# Shaping a minibinder against a Hathewaya proteolytica pyruvate kinase

The target is a pyruvate kinase sequence from Hathewaya proteolytica, possibly a single domain: MKLVRGIVDRFEGDFAVVEMDDESMLNIRKDRLPKGVREGIVLVIEDNCIRIDEEQTKRLEEEIKALEEELWK

The starting binder has 91 residues: DKLSVEEKAEKLMKLIKKIPKKPKDRKNRYPVPRVVKELLRRFIPRILEKFGSSDLDLVIEYLRLLKEEFPDSPSIQDVLSEFIEEVKKKQ

Predicted complex (target, then binder):
């Protein structure tokens, strides 16, 4: 199938709740996730393979930090 | 001179409106709902620490107004509801 991306929104019990590009939510068991996954991590999902998109994760974090600094000026 | 809770909330809404609309995929930029949620995770705790309980009713009011700005995003609405409840606990 096609490669899709999502962002970890939160954790609920044994699941990560992941917001996909279309704003739908997908529950993924924590034991299917690579190590180091936390809220705000961008995941790449292809069939049943899940990996971290570290570059997109870093870009999101930098965007949010910049916007937060703007709010408090 | 000092920004009030109302002024901070309006600045938040203006910044949200300036965020470029999400591209067809995430390689170019992040979707607005995700940016809003991550901003709220940082913004709301700072507001709660800075302002007294009388200003928290304004925070709640603005979070409810923000909820109305995103009727088609359940993830944003769920986050806003969660933050509304956290603020209510502080009174």
């Amino acid at each position: 199938m096609k490669l899709v991306r999502g962002i970890v929104d939160r954790f609920e019990g044994d699941f990560a709740v992941v917001e996909m590009d279309d704003e739908s939510m997908l529950n993924i068991r924590k034991d299917r996730l690579p190590k180091g996954v936390r809220e705000g991590i961008v995941l790449v999902i292809e069939d049943n393979c899940i990996r971290i998109d570290e570059e997109q994760t870093k870009r999101l974090e930098e965007e949010i930090k910049a916007l937060e600094e703007e709010l408090w000026k | 001179d000092k920004l009030s809770v109302e002024e901070k909330a309006e600045k938040l809404m203006k910044l949200i409106k300036k965020i470029p609309k999400k591209p067809k995929d995430r390689k170019n930029r992040y979707p607005v709902p995700r940016v809003v949620k991550e901003l709220l995770r940082r913004f709301i705790p700072r507001i709660l620490e800075k302002f007294g309980s009388s200003d928290l009713d304004l925070v709640i009011e603005y979070l409810r107004l923000l909820k109305e700005e995103f009727p088609d995003s359940p993830s944003i609405q769920d986050v806003l509801s969660e933050f509304i409840e956290e603020v209510k606990k502080k009174q």

The site has two parts. The target's final helix runs through Q56 and R59 to the greasy side chains of I64, L67, L71 and W72, with glutamates interspersed. Beside it, strands and a loop present R5, I7, D9, E19, D21 and E23.

Every structure and change in binding here is computed, not measured. Each step mutates the best design so far, the template, and is judged against it.

## Around the target's final helix

We begin with K11G. The binder's K11 lies against target L71 and hydrogen-bonds to the backbone of E70 and K73. The mutation is expected to leave affinity intact. Glycine only grazes L71, so the lysine's bonds look dispensable. The template stays.

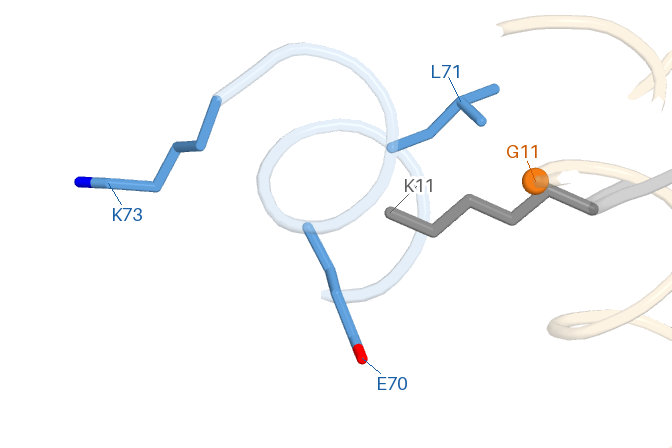
K11G near E70, L71 and K73, with the old side chain in gray, the new in orange and target residues in blue. Here and below, any dashes link polar atoms that lie close in one sampled model; the text counts only contacts that most of the models share.

K11F replaces the same lysine with an aromatic ring. Predicted binding goes down, and the mutation is dropped. No reliable pose emerges, but a rigid ring may fit poorly at the helix tip.

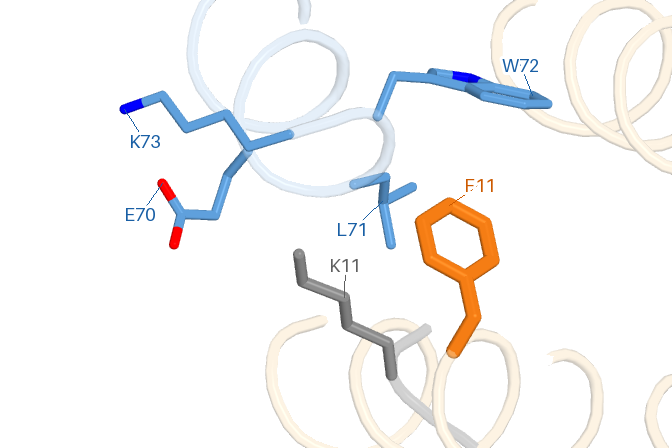
K11F laid onto the earlier pose, beside target E70, L71, W72 and K73.

E38Y changes a glutamate in the binder's second helix that rests on target I64. It likely disfavors complex formation and is set aside. The complex cannot be modelled with confidence, so crowding by the ring is only a guess.

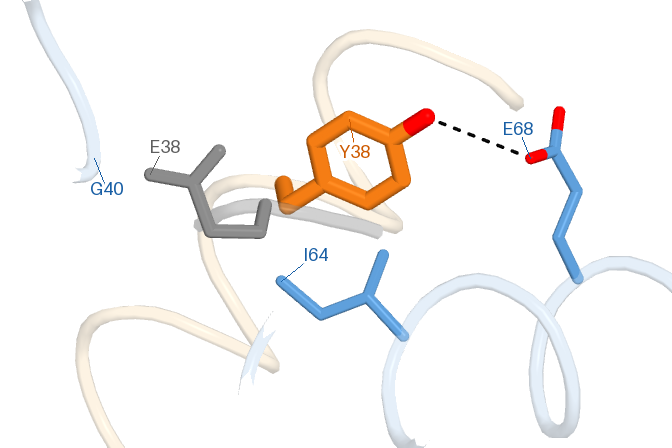
E38Y with target G40, I64 and E68.

Further along that helix, F43V replaces a ring touching target L71 and W72. The modelled complex becomes far more stable, making this the new template. Valine keeps both contacts and adds E68, while binder N28 and Y30 find new partners. The smaller side chain may let the helices settle together better.

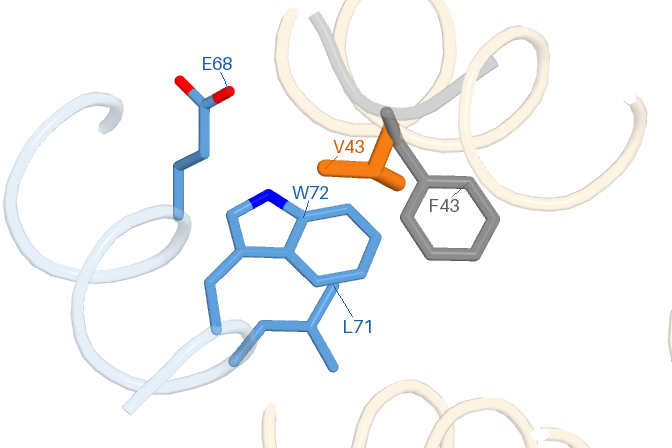
F43V with target E68, L71 and W72.

## The sheet edge and the binder's loop

S75T adds a methyl group to a serine in the binder's fourth helix that hydrogen-bonds to target E19 and contacts E23. The variant is likely on par with the template, which stays. Threonine's side chain bonds to both glutamates, but such bonds compete with water and may gain little.

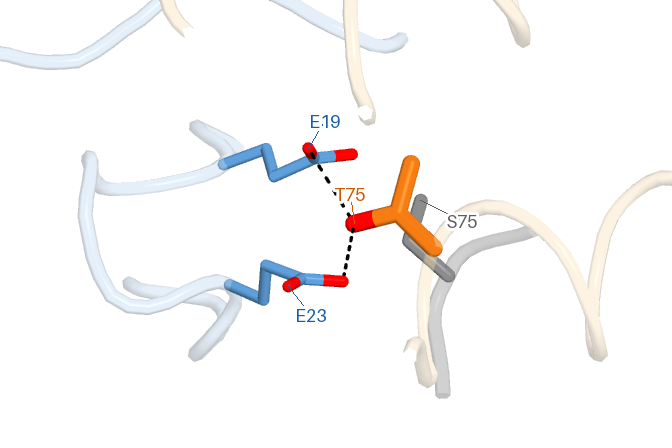
S75T with target E19 and E23.

L15I, K27E and P31E arrive together. Binder L15 touches target E70 and L71, K27 has no lasting partner, and P31 just brushes R5. The variant is predicted to bind more strongly, and all three carry forward. I15 adds L67, both new glutamates engage Q56 and R59, and E31 also touches L60. Acids plausibly suit the positive R59, though this step cannot divide the credit.

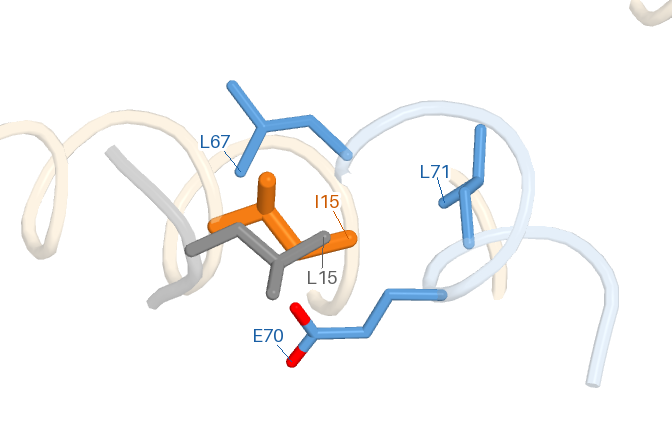
L15I with target L67, E70 and L71.

Next come K18L, R34E and R46E. Binder K18 pairs with target E70, R34 touches I7 and G40, and R46 pairs with E68 while resting on W72. The set is expected to lower affinity sharply and is discarded. No dependable pose results, but trading three positive charges for a leucine and two acids probably suits this acidic surface badly.

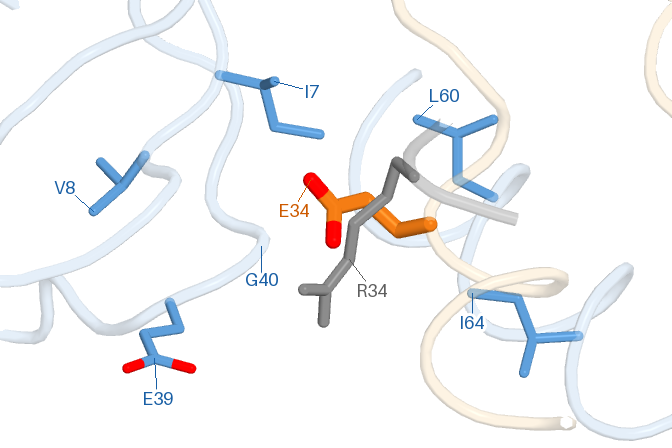
R34E laid onto the earlier pose, near target I7, E39, G40 and I64.

Another step combines N28E, R29K and R42G. Binder N28 hydrogen-bonds to target D21 and Q56, R29 holds D21 and E23, and R42 touches I64 and pairs with E61 and E68. Predicted binding falls steeply, so none is kept. E28 puts negative charge beside D21, K29 lacks the E23 salt bridge, and G42 loses both of arginine's. Any of these could contribute.

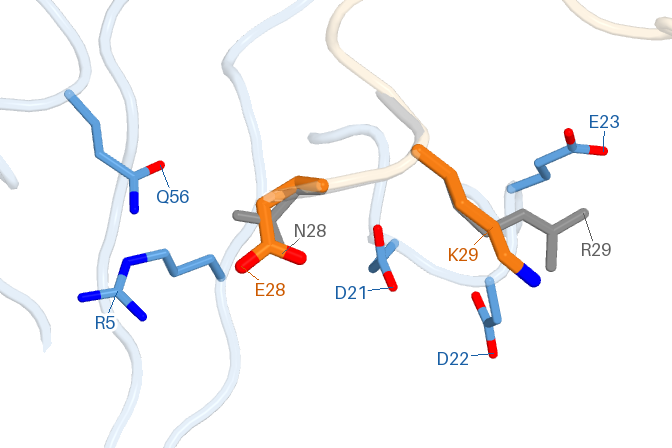
N28E and R29K with target R5, D21, E23 and Q56.

E27S alters the binder's loop glutamate that engages target Q56 and R59. It likely disfavors complex formation heavily, and E27 stays. Serine holds neither partner, and neighboring R26 and N28 lose contacts too, suggesting that the longer, charged side chain anchors the loop.

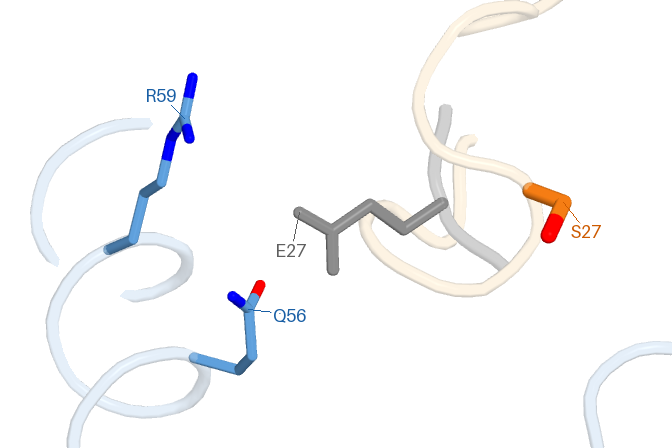
E27S with target Q56 and R59.

R29L replaces the arginine that lies on target D21, bonds to its backbone and pairs with E23. The computed complex is greatly destabilized, and the mutation is rejected. Leucine touches R5 instead, while binder E27 and N28 lose hydrogen bonds. The loop seems to need a positive charge facing these acids.

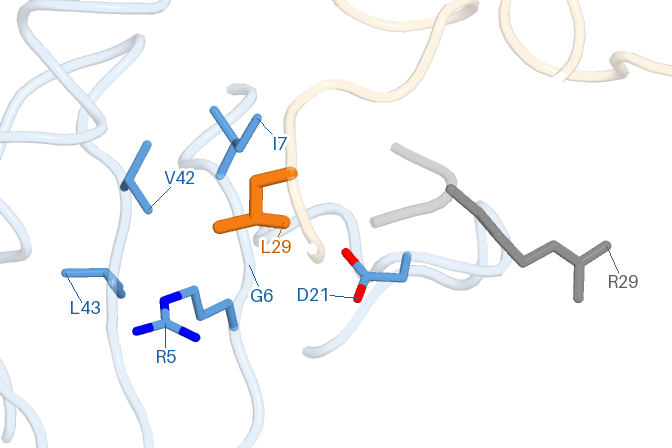
R29L near target R5, I7 and D21, with the old binder laid onto the new pose.

## Between the target's sheet and helix

R34H shortens a binder side chain touching target I7 and G40. The variant is likely tighter and becomes the template. Histidine keeps only I7, and binder N28 gains a hydrogen bond to R5. A compact ring may fit better here, though the contacts do not clearly explain the gain.

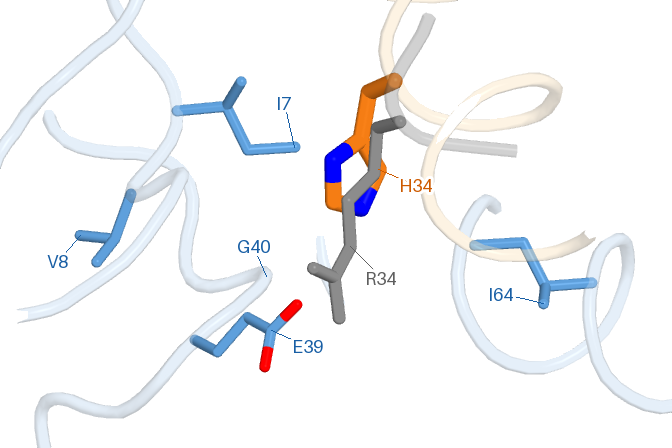
R34H with target I7, G40 and I64.

E38K reverses the charge of a binder residue that rests on target I64 and now sits near the negative E39. It is predicted to bind about as strongly, so the template stands. Lysine keeps I64 and pairs with E39. Perhaps a flexible chain along I64 matters more than its charge.

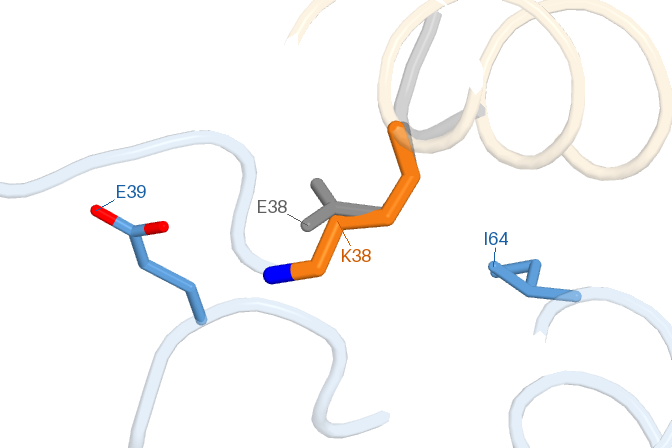
E38K with target E39 and I64.

## The helix tip and the polar rim

K8Y changes a lysine in the binder's first helix that touches target W72 and bonds to the backbone of L71. It is expected to raise affinity and joins the template. Tyrosine lies against both residues, while binder K11 takes over the backbone bond. The broad ring probably covers this hydrophobic patch better.

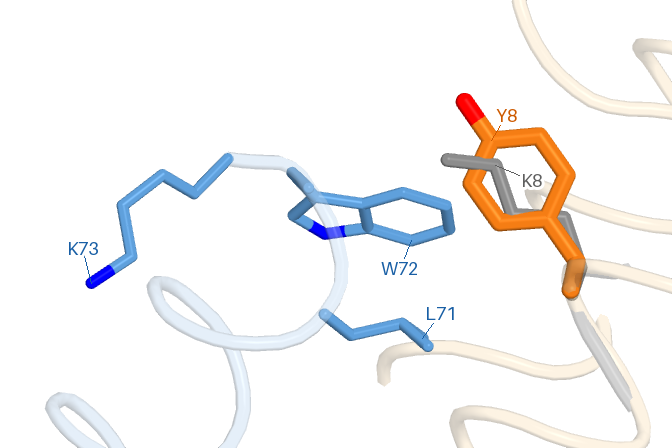
K8Y with target L71, W72 and K73.

E27T, K37R and S75E follow as a set. Binder E27 engages target Q56 and R59, K37 pairs with D9 and E19, and S75 bonds to E19. With all three applied, predicted binding drops sharply, and they are left behind. T27 keeps Q56 but loses R59, R37 hardly reaches its acids, and E75 sits near the like-charged E23. Losing R59 echoes E27S, but may not be the only cause.

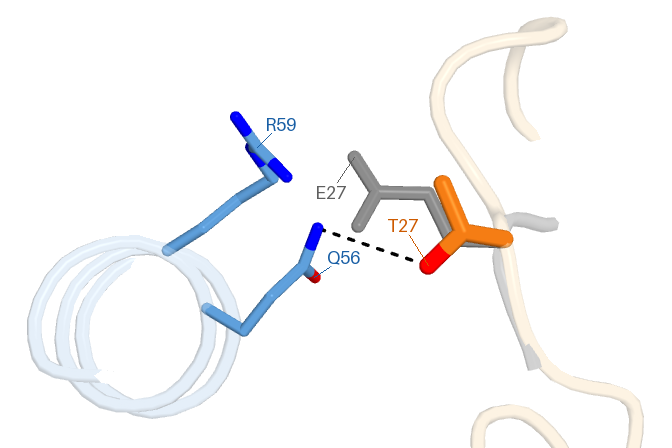
E27T with target Q56 and R59.

K18G removes the binder lysine paired with target E70. It likely leaves complex formation unaffected and is not adopted. Glycine makes no lasting contact, so this salt bridge appears to contribute little.

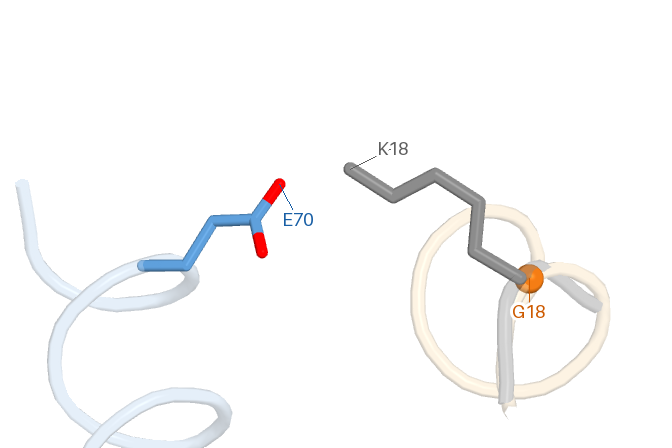
K18G with target E70.

I47T puts a polar residue where the binder's isoleucine meets target W72. The modelled complex is less stable, so I47 remains. Threonine loses steady contact with the tryptophan, which probably needs a larger nonpolar partner.

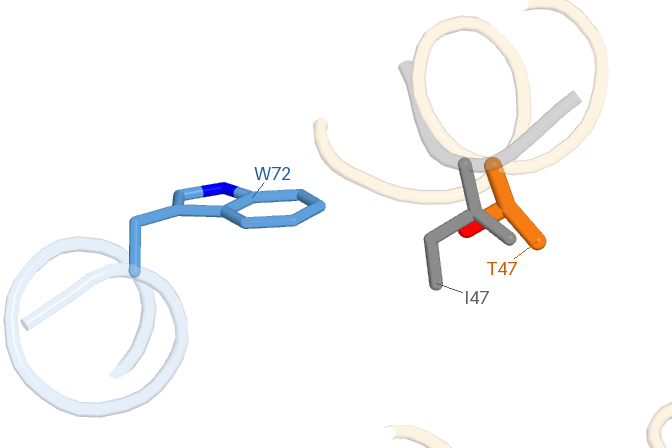
I47T with target W72.

R29E reverses the charge of the binder arginine holding target D21 and E23. The variant is likely far looser and is discarded. Glutamate finds no stable partner, and even distant contacts with L71 slip. Repulsion is plausible, but since neutral leucine also fares badly, losing arginine's interactions may be enough.

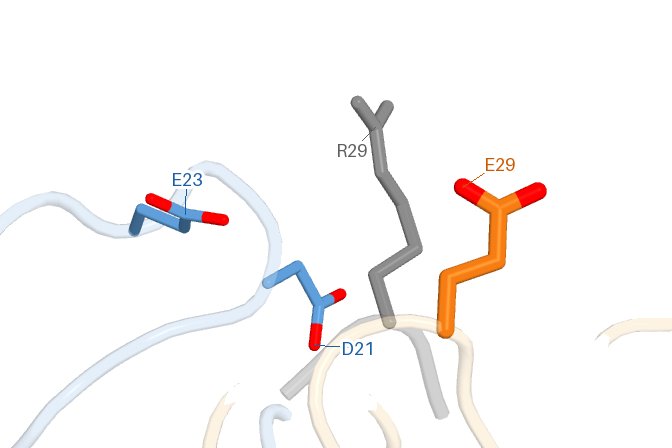
R29E with target D21 and E23.

K11R, L39I and R46K are tried together. Binder K11 caps the target helix by bonding to its backbone, L39 touches L67 and E68, and R46 meets E68 and W72. Predicted binding is about as strong, and the template is unchanged. R11 keeps most of the cap, I39 adds I64, and K46 keeps both partners, although I47 loses W72. Similar chemistry seems to do similar work.

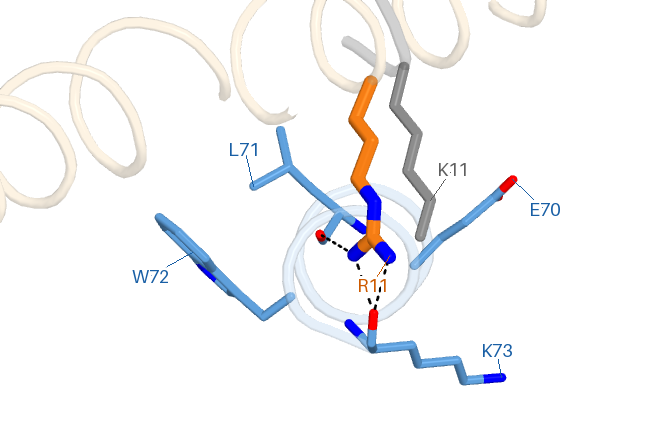
K11R with target E70, L71, W72 and K73.

K11Y replaces the lysine that bonds to the backbone of target E70, L71 and K73. It is expected to lower affinity, and K11 stays. Tyrosine touches E70 and L71 but keeps only the E70 bond, while binder Y8 and L12 lose L71 and I47 loses W72. Since glycine is tolerated and phenylalanine is not, ring bulk is the likelier problem.

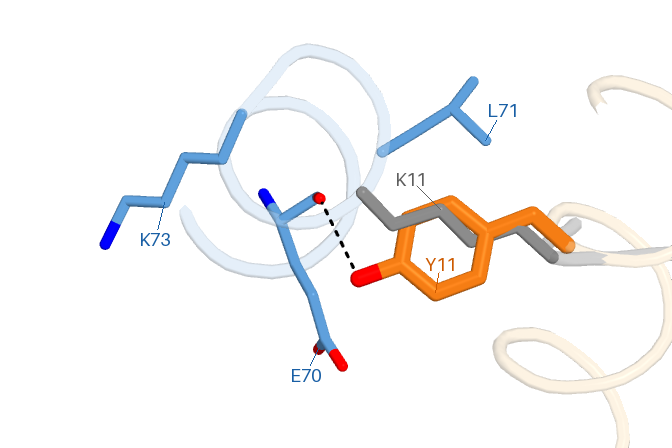
K11Y with target E70, L71 and K73.

## What this target wants

The best design carries K8Y, L15I, K27E, P31E, R34H and F43V, and is predicted to bind far better than the start: DKLSVEEYAEKLMKIIKKIPKKPKDRENRYEVPHVVKELLRRVIPRILEKFGSSDLDLVIEYLRLLKEEFPDSPSIQDVLSEFIEEVKKKQ

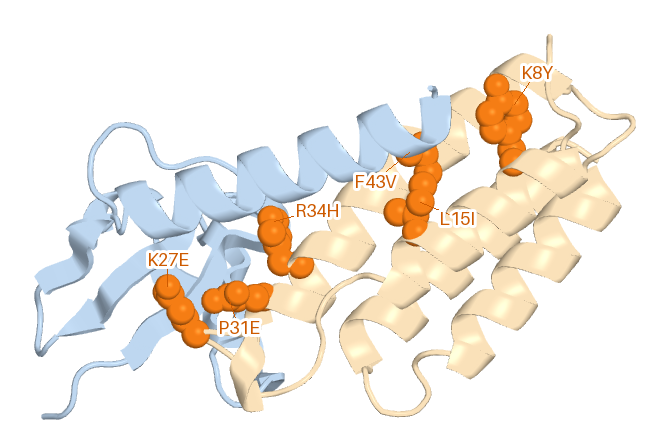
The final complex, with the target in pale blue, the binder in pale orange and the changed side chains as orange spheres.

The predictions favor close hydrophobic cover for target L67, L71 and W72: an aromatic at binder position 8, a small branched residue at 43 and isoleucine at 47, supported by L12, I15 and L39. Beside target I7, they prefer histidine to arginine at 34.

They also favor a binder loop with matched charges: glutamate at 27 for target Q56 and R59, and arginine at 29 for D21 and E23. Between the sheet and helix, binder Y30 makes broad contact, while K37 and R41 face target D9, and R42 and R46 face E68. These appear in the model, but none is tested alone.

Binder positions 11 and 18 tolerate glycine, and 38 accepts either charge. The predictions argue against aromatic rings at 11 and 38, threonine at 47, and giving up the charges at 27 or 29. Negative residues beside the target's acids also look risky.